The starting design is an antibody Fv directed at a VapC family toxin from a type II toxin-antitoxin system of Chloroflexota.

Target: MREIFADACFWIAFLNPRDAWHEVARLLYREYSSRRILTSEMVLAETLNFMSGYGAQGRLAAVNLIRGFEHTTNVKVAPQSSEQFWNAVDLYNSRPDQEWGFVDCASFQLMQAYGIREALTNDHHFTQAGFTILM

Starting design: VH: EVQLVESGGGLVQPKGSLKLSCAASGFTFSEYNMNWVRQAPGKGLEWVARIREKDHNYVTYYADSVKDRFTISRDDSQSMLYLQMNNLKTEDTAMYYCVRSGFDYWGQGTSVTVSS VL: DIQMTQSPASLSASVGETVTITCRASGNIGENLAWFQQKQGKSPQLLVYNADILADGVPSRFSGSGSGTQYSLKINSLQPEDFGSYYCQHYYQSSVTFGGGTKLEIK

Predicted complex (target, then binder):
């Protein structure tokens, strides 16, 4: 059973009813939950930061989603380490020909370490890095 | 093919002790939080305790009704979950279920009766 | 702590009917809610998690809904195998609490 990766744009779409991808994100979450979704603390940090401007209900919704991952088996959250941080800085620095953000670099390395090739994202940077996007 | 098999239940007197075991198979045990849930005869379900997996340092949580009397523990090398129950009370009489995180797989339960 | 009030405590219905069971939480649990079925003498079985996601192998006649403090389990077109007890469960933060249960009986 192949795991898939989830990027911040997926979680933001899932949380925000006004996001153009909201209904697609909800459907994909349901469809892919049995395959186990991998995400990361860096991705969730981006998600929380983005949702900070959506009022008390939006902020609470983001926290509730993330805390729920402890109690289910369909989402695994990879913990952040200093080693992962500096490895991502090195990748970021080594590709001046690309416009990959820092969290994308960390995500690519995490996906490679887990042997994951598919991502819940609409970010074409994942395609540039050799991954399949599912949004 | 996920299986959870509880054992160690029985009849015990008040203030006594009992240790329950749960043998897990069919999944990577070390990656899952594990729980105990109990059901008194003719009553509803009551969550008892949880122990987190290795990546979260095996942190434990307990229902208020059992705190300081029960201890949840695990042995990942043997894929075993345990519940040490001390200072037992008649209200601890129940079927005890072993349950993995997600609550999608439950054992058949082991019966504990606390009676004089 | 978050309390769960499940209603009704018992319900009689005929095969083919549609029924709804509700749970109310004493505070916002953010869709961290599951539904379980327990047949007499058996272990509970997961039906729905995260308020509206059907567990693997659960028939599509079951559906969950709700947000905040109010949640429902709907069973369309009841079948003979659907009779038994139903429990809601919240798993907000570190806490896990079950509702009091609903006994669904054939009429």
């Amino acid at each position: 059973m192949r795991e898939i990766f989830a990027d911040a744009c997926f979680w933001i779409a899932f949380l925000n009813p006004r996001d153009a991808w909201h209904e697609v994100a909800r459907l994909l979450y349901r469809e892919y939950s049995s395959r186990r979704i991998l995400t990361s603390e860096m991705v969730l940090a981006e998600t929380l930061n983005f949702m900070s401007g959506y009022g008390a209900q939006g902020r609470l919704a983001a926290v509730n989603l993330i805390r729920g991952f402890e109690h289910t088996t369909n989402v695994k959250v990879a913990p952040q380490s200093s080693e992962q941080f500096w490895n991502a800085v090195d990748l970021y620095n080594s590709r001046p020909d690309q416009e990959w953000g820092f969290v994308d670099c960390a995500s690519f390395q995490l996906m490679q370490a887990y042997g994951i090739r598919e991502a819940l994202t609409n970010d074409h940077h994942f395609t540039q890095a050799g991954f399949t996007i599912l949004m | 093919e996920v299986q959870l098999v509880e054992s160690g239940g029985g009849l015990v007197q008040p203030k006594g002790s009992l240790k329950l075991s749960c043998a897990a198979s069919g999944f990577t045990f070390s990656e899952y939080n594990m729980n105990w849930v109990r059901q008194a005869p003719g009553k509803g379900l009551e969550w008892v305790a949880r122990i987190r997996e290795k990546d979260h340092n095996y942190v434990t949580y307990y229902a208020d009704s059992v705190k300081d009397r029960f201890t949840i523990s695990r042995d990942d090398s043997q894929s075993m979950l345990y519940l040490q129950m001390n200072n037992l009370k008649t209200e601890d009489t129940a079927m005890y279920y072993c349950v993995r995180s997600g609550f999608d797989y439950w054992g058949q339960g082991t019966s504990v009766t606390v009676s004089s | 702590d978050i309390q769960m009030t499940q209603s009704p405590a018992s319900l009689s219905a005929s095969v083919g009917e549609t029924v709804t069971i509700t749970c109310r939480a004493s505070g916002n649990i953010g869709e961290n809610l599951a539904w379980f079925q327990q047949k007499q003498g058996k272990s509970p079985q997961l039906l729905v998690y995260n308020a509206d996601i059907l567990a693997d192998g659960v028939p599509s006649r079951f559906s969950g809904s709700g947000s905040g403090t109010q949640y429902s389990l709907k069973i369309n077109s009841l079948q003979p195998e659907d009779f038994g007890s139903y429990y809601c469960q919240h798993y907000y933060q570190s806490s896990v609490t079950f509702g009091g249960g609903t006994k669904l009986e054939i009429k």

Numbering is sequential along each chain. The antibody sits over the end of a target helix bearing Glu70 and His71. Heavy-chain Arg50 and Arg52 form salt bridges with Glu70, while the backbones of heavy-chain Gly102 and light-chain Tyr91 and Gln93 hydrogen-bond to His71. Farther out, the light chain meets target Tyr29, Leu60 and Asn64, and the heavy chain meets Arg36 and Thr73. All structures and outcomes here are computed, not measured.

## Trial 1: Heavy-chain 56 and light-chain 91

Predicted affinity following heavy-chain His56Tyr/light-chain Tyr91Gln turns out higher. His56 had no stable contact, whereas the longer tyrosine hydrogen-bonds to the backbone of target Val77 and rests against Pro79. Nearby, heavy-chain Asp55 gains a salt bridge with target Lys76. Gln91 keeps only the packing against target His71, so the heavy-chain gains are the likelier cause, though neither replacement is isolated. Both carry forward.

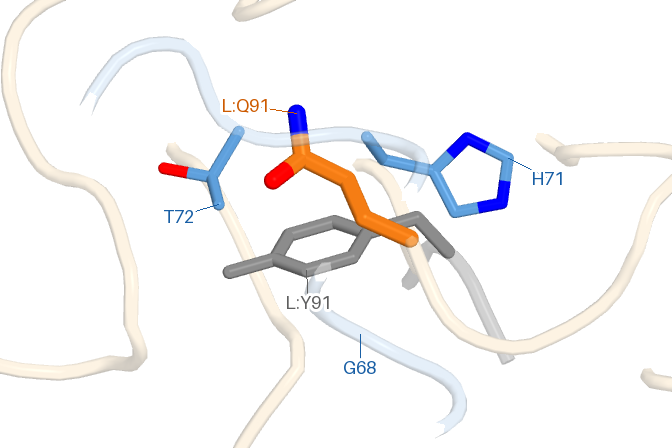
Light-chain Tyr91Gln, with the old side chain in gray, the new in orange, and target Gly68, His71 and Thr72 in blue. These views use one predicted model apiece and draw its polar contacts as dashes; the discussion ignores those that don't recur across predictions.

## Trial 2: Heavy-chain 55 and light-chain 92

With heavy-chain Asp55Trp/light-chain Tyr92Val in place, predicted binding falls sharply. Tryptophan spreads across target Leu38, Lys76, Val77, Ala78 and Tyr114, but the Lys76 salt bridge disappears and heavy-chain Tyr56 leaves target Pro79. Valine gives up a hydrogen bond to target Asn64 and packing against Arg67. The added surface apparently cannot repay these losses, and the pair is dropped.

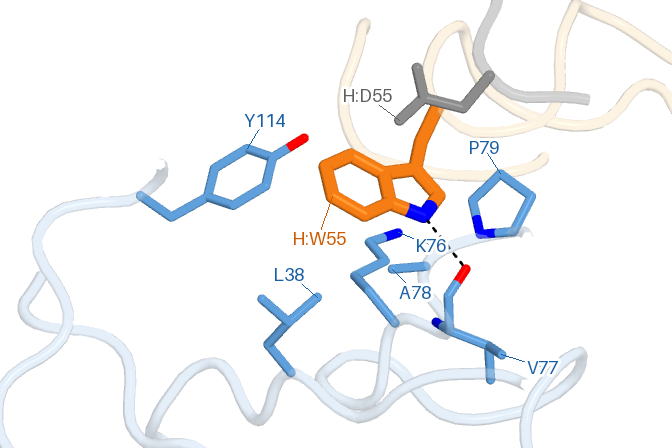
Heavy-chain Asp55Trp among target Leu38, Lys76, Val77, Pro79 and Tyr114.

## Trial 3: Heavy-chain 55 and light-chain 93

Heavy-chain Asp55Trp/light-chain Gln93Tyr seems to diminish predicted affinity greatly. The antibody can no longer be placed reliably, so its new contacts are unknown. Trp55 is shared with the previous trial, which casts suspicion on losing the bridge to target Lys76. The running best stands.

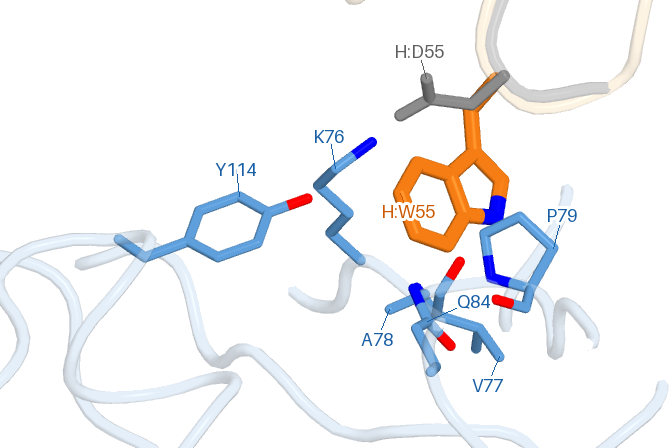
Heavy-chain Asp55Trp, laid onto the earlier pose, near target Lys76, Pro79 and Tyr114.

## Trial 4: Heavy-chain 56

If the binder undergoes heavy-chain Tyr56Trp, its complex is expected to form about as readily. Tryptophan preserves the contacts with target Val77 and Pro79 and adds packing against Glu41 and Val77, while heavy-chain Glu53 gains a bridge to target Lys76. Either aromatic residue seems to serve this site, and tyrosine stays.

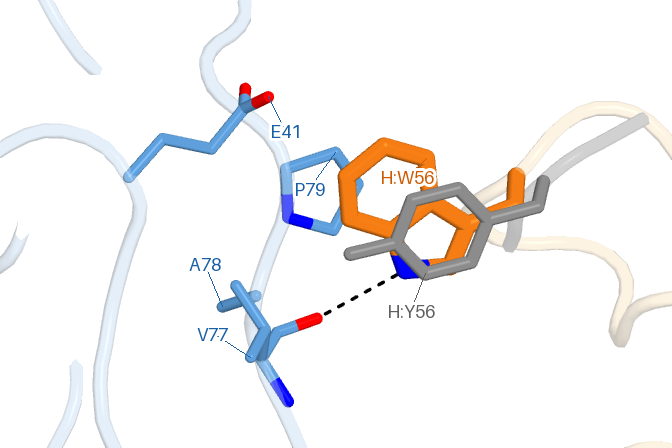
Heavy-chain Tyr56Trp beside target Glu41, Val77, Ala78 and Pro79.

## Trial 5: Heavy-chain 52

Modeling suggests that heavy-chain Arg52His, versus the running best, greatly loosens binding. Arginine both lay against target Glu70 and paired with its charge. Histidine, shorter and mostly neutral, probably cannot do the same, and no dependable pose emerges. Arg52 is retained.

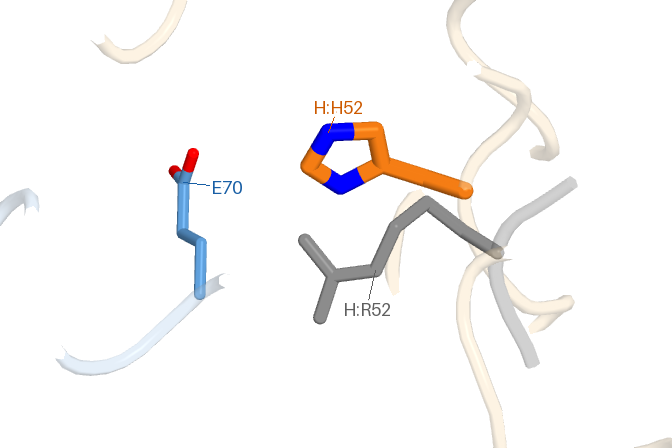
Heavy-chain Arg52His with target Glu70.

## Trial 6: Heavy-chain 101 and 102

Here heavy-chain Ser101Leu/Gly102Asn is examined. Predicted binding is much diminished, and the pose becomes uncertain. Serine only grazed target Glu70, His71 and Thr73, while glycine bonded backbone to backbone with His71. Larger side chains may prevent this close approach, though either could be responsible. Neither is kept.

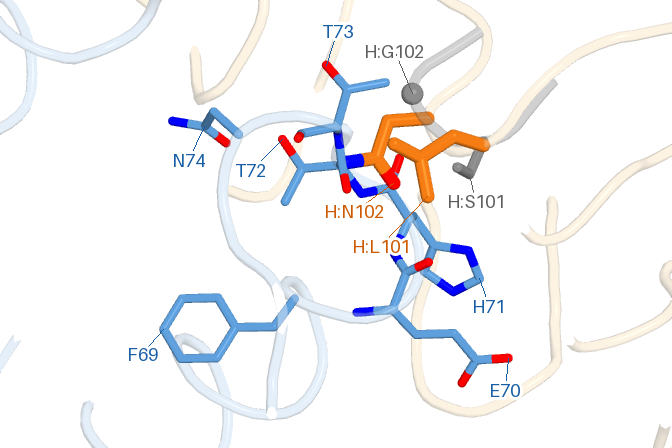
Heavy-chain Ser101Leu/Gly102Asn, laid onto the earlier pose, beside target Phe69 through Asn74.

## Trial 7: Heavy-chain 50 and 101

Computed affinity following heavy-chain Arg50Leu/Ser101Glu turns out far lower. Leucine removes a salt bridge to target Glu70, and glutamate would put a like charge near that same residue. With no trustworthy pose, this electrostatic explanation remains an inference. The pair is discarded.

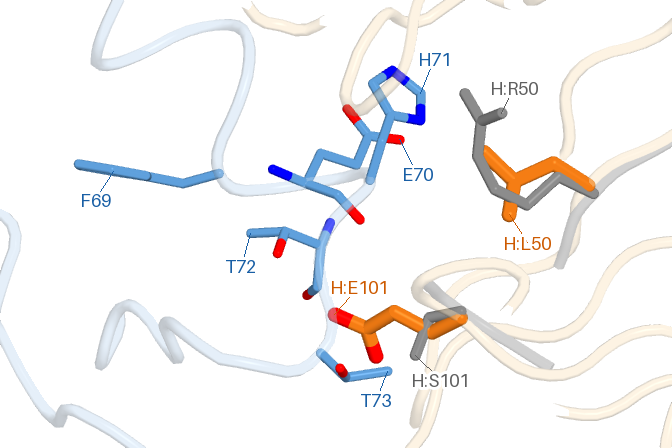
Heavy-chain Arg50Leu/Ser101Glu, laid onto the earlier pose, beside target Phe69 through Thr73.

## Trial 8: Light-chain 50 and 92

With light-chain Asn50His/Tyr92Val in place, predicted binding rises. Position 50 trades a hydrogen bond to target Tyr29 for packing against Phe14 and Tyr29, an aromatic patch that plausibly suits a ring. Valine touches target Asn64 but loses the tyrosine's hydrogen bond there and its contact with Arg67. Both replacements carry forward. Val92 is evidently tolerable here, which further implicates heavy-chain Trp55 in trial 2.

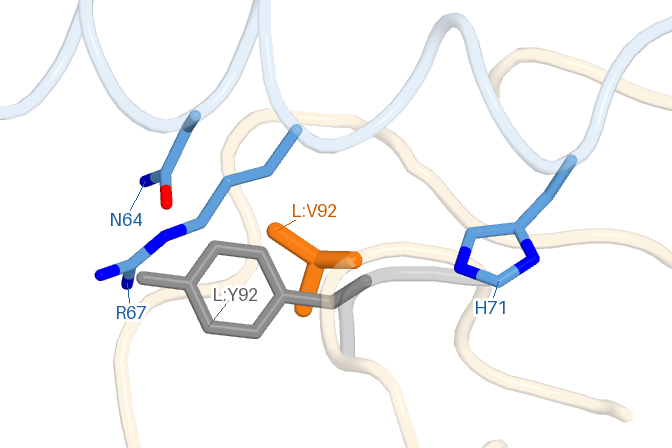
Light-chain Tyr92Val near target Asn64, Arg67 and His71.

## Trial 9: Light-chain 93

Light-chain Gln93Tyr seems to enhance predicted affinity. The backbone hydrogen bond to target His71 survives, and tyrosine now lies against Arg67 and hydrogen-bonds to it. Light-chain Val92 also reaches that arginine. A ring tipped with a hydroxyl is a natural partner for arginine's flat, polar end, which may explain the gain. Tyr93 joins the running best, and its success points again to heavy-chain Trp55 in trial 3.

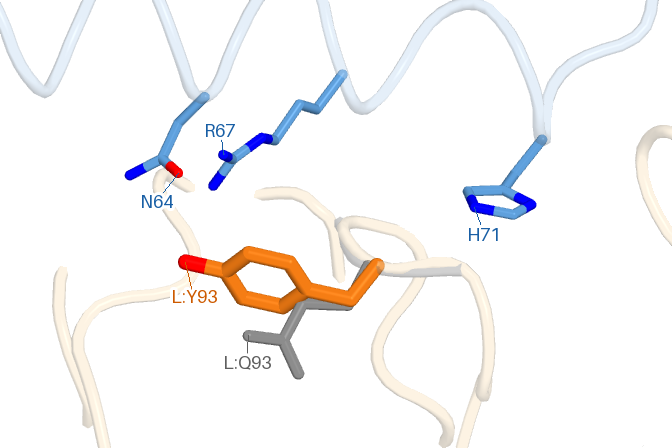
Light-chain Gln93Tyr near target Asn64, Arg67 and His71.

## Trial 10: Heavy-chain 53 and light-chain 49

If the binder undergoes heavy-chain Glu53Asp/light-chain Tyr49His, its complex is expected to form more readily. Neither acid at position 53 holds a lasting contact. Framework position 49 loses its hydrogen bond to the backbone of target Ser33 and now only brushes it, while neighboring His50 renews its packing against target Tyr29. These contacts do not clearly explain the improvement. Both replacements are kept.

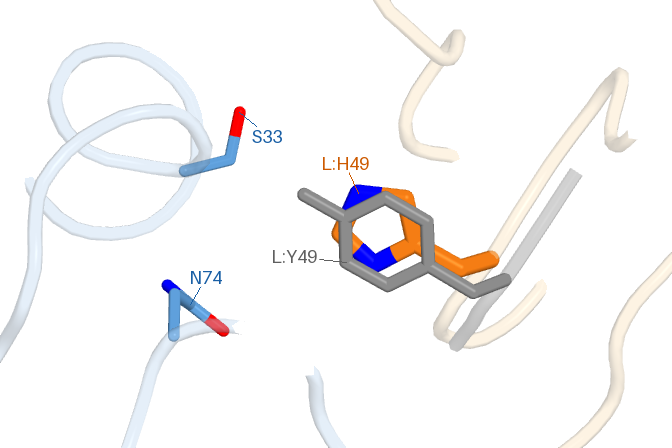
Light-chain Tyr49His with target Ser33 and Asn74.

## Trial 11: Light-chain 28 and 31

The modeled complex suggests that light-chain Asn28Gly/Glu31Asp, versus the running best, loosens binding. Aspartate maintains the salt bridge to target Arg26. Glycine keeps a backbone hydrogen bond to target Asn64 but has no side chain to cover Leu60. Lost packing or a more flexible loop may be the cost, and the pair is dropped.

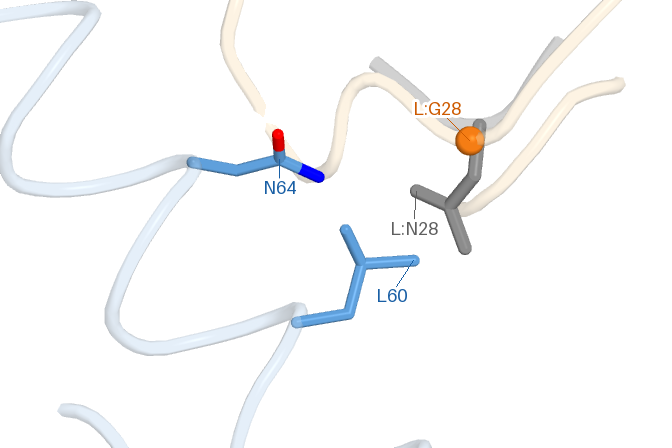
Light-chain Asn28Gly beside target Leu60 and Asn64.

## Trial 12: Heavy-chain 32 and 101

Here heavy-chain Tyr32Thr/Ser101Asp is examined. Predicted binding is severely diminished, leaving no reliable pose. Both original residues made only glancing contacts, Tyr32 with target Arg36 and Thr73, and Ser101 with Glu70 through Thr73. As in trial 7, an acid near target Glu70 may be repelled, although losing the tyrosine could also unsettle the loops. Neither replacement is kept.

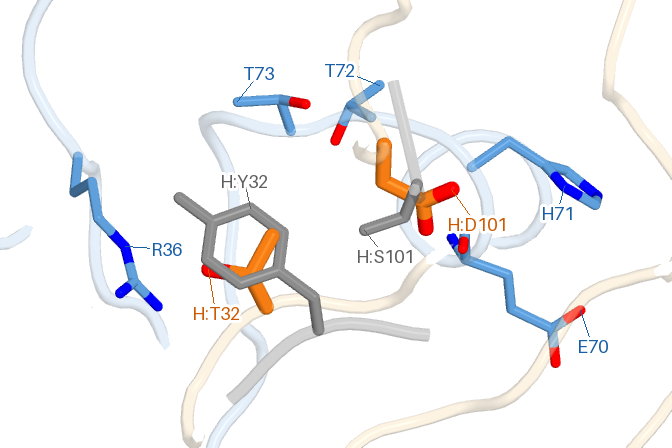
Heavy-chain Tyr32Thr/Ser101Asp near target Arg36 and Glu70 through Thr73.

## Trial 13: Heavy-chain 31 and light-chain 53

Predicted affinity following heavy-chain Glu31Trp/light-chain Ile53Val turns out essentially unchanged. Tryptophan exchanges a salt bridge with target Arg36 for packing against Glu3, Arg36 and Lys76. The smaller valine still meets target Arg30 but loses Tyr29. Gains and losses may cancel, and the running best stands.

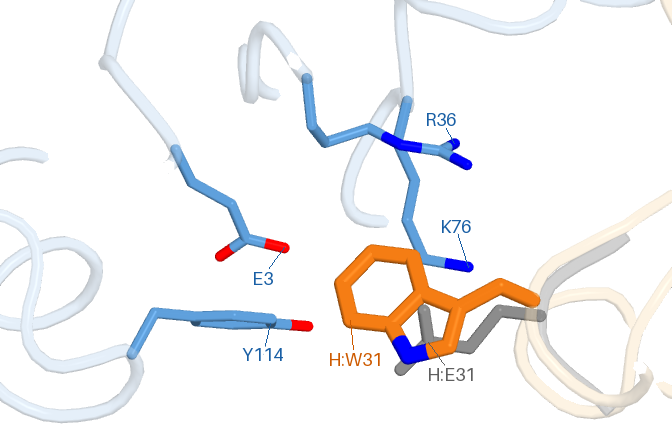
Heavy-chain Glu31Trp among target Glu3, Arg36, Lys76 and Tyr114.

## Trial 14: Heavy-chain 104 and light-chain 93

With heavy-chain Asp104Glu/light-chain Tyr93Ala in place, predicted binding falls steeply. Glutamate keeps the charge but merely touches target Thr73, where aspartate made a hydrogen bond. Alanine retains the backbone bond to target His71 and forfeits the contacts with Arg67. Both losses may contribute, and the pair is discarded.

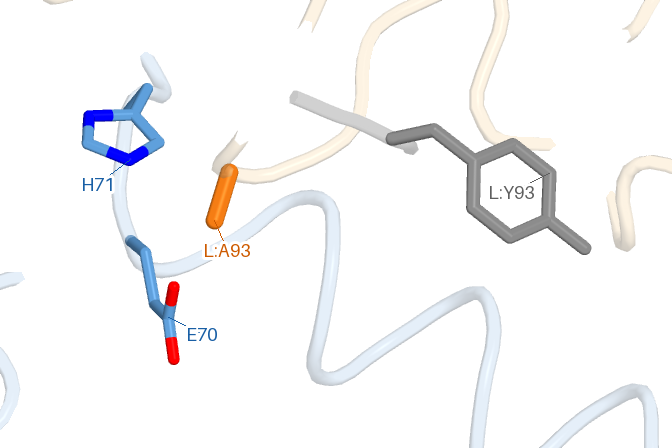
Light-chain Tyr93Ala, with the old binder laid onto the new pose, near target Glu70 and His71.

## Trial 15: Heavy-chain 104

Heavy-chain Asp104His seems to diminish predicted affinity greatly. The hydrogen bond to target Thr73 vanishes, and histidine finds no stable contact in its place. Together with the glutamate variant, this suggests that the site needs aspartate's short reach and hydrogen-bond geometry. Asp104 stays.

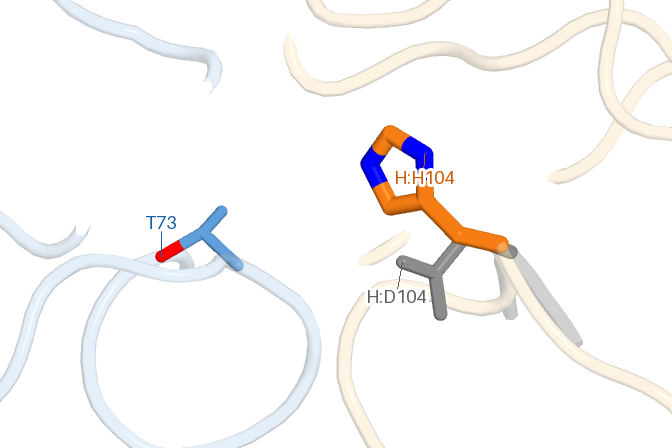
Heavy-chain Asp104His with target Thr73.

## The resulting design

The best design overall comes from trial 10 and is predicted to bind far better than the start. It carries heavy-chain Glu53Asp/His56Tyr and light-chain Tyr49His/Asn50His/Tyr91Gln/Tyr92Val/Gln93Tyr, and its interface is modeled with confidence.

Final design: VH: EVQLVESGGGLVQPKGSLKLSCAASGFTFSEYNMNWVRQAPGKGLEWVARIRDKDYNYVTYYADSVKDRFTISRDDSQSMLYLQMNNLKTEDTAMYYCVRSGFDYWGQGTSVTVSS VL: DIQMTQSPASLSASVGETVTITCRASGNIGENLAWFQQKQGKSPQLLVHHADILADGVPSRFSGSGSGTQYSLKINSLQPEDFGSYYCQHQVYSSVTFGGGTKLEIK

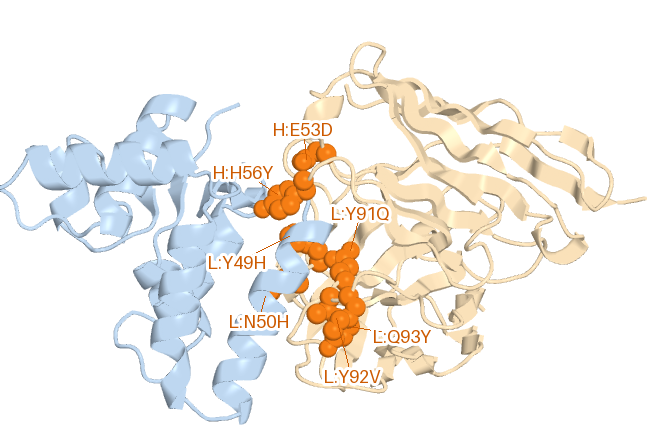
The final complex, with the target pale blue, the binder pale orange and the side chains that differ from the start as orange spheres.

The predictions favor a closely fitted polar center around target Glu70, His71 and Thr73. On the heavy chain, this means arginines at 50 and 52, small uncharged residues at 101 and 102, and aspartate at 104. The evidence is firmest for Arg52 and Asp104, each replaced alone.

Around that center, they favor aromatic side chains: light-chain Tyr93 against target Arg67 and, less directly established, heavy-chain tyrosine or tryptophan at 56 beside target Val77 and Pro79, and light-chain His50 against target Phe14 and Tyr29. Heavy-chain Asp55, paired with target Lys76, and light-chain Asn28, covering target Leu60, appear worth keeping. The changes to avoid are shortening the central arginines, adding bulk or negative charge at heavy-chain 101 and 102, and trading the Asp55 salt bridge for a large ring, however much surface that ring covers.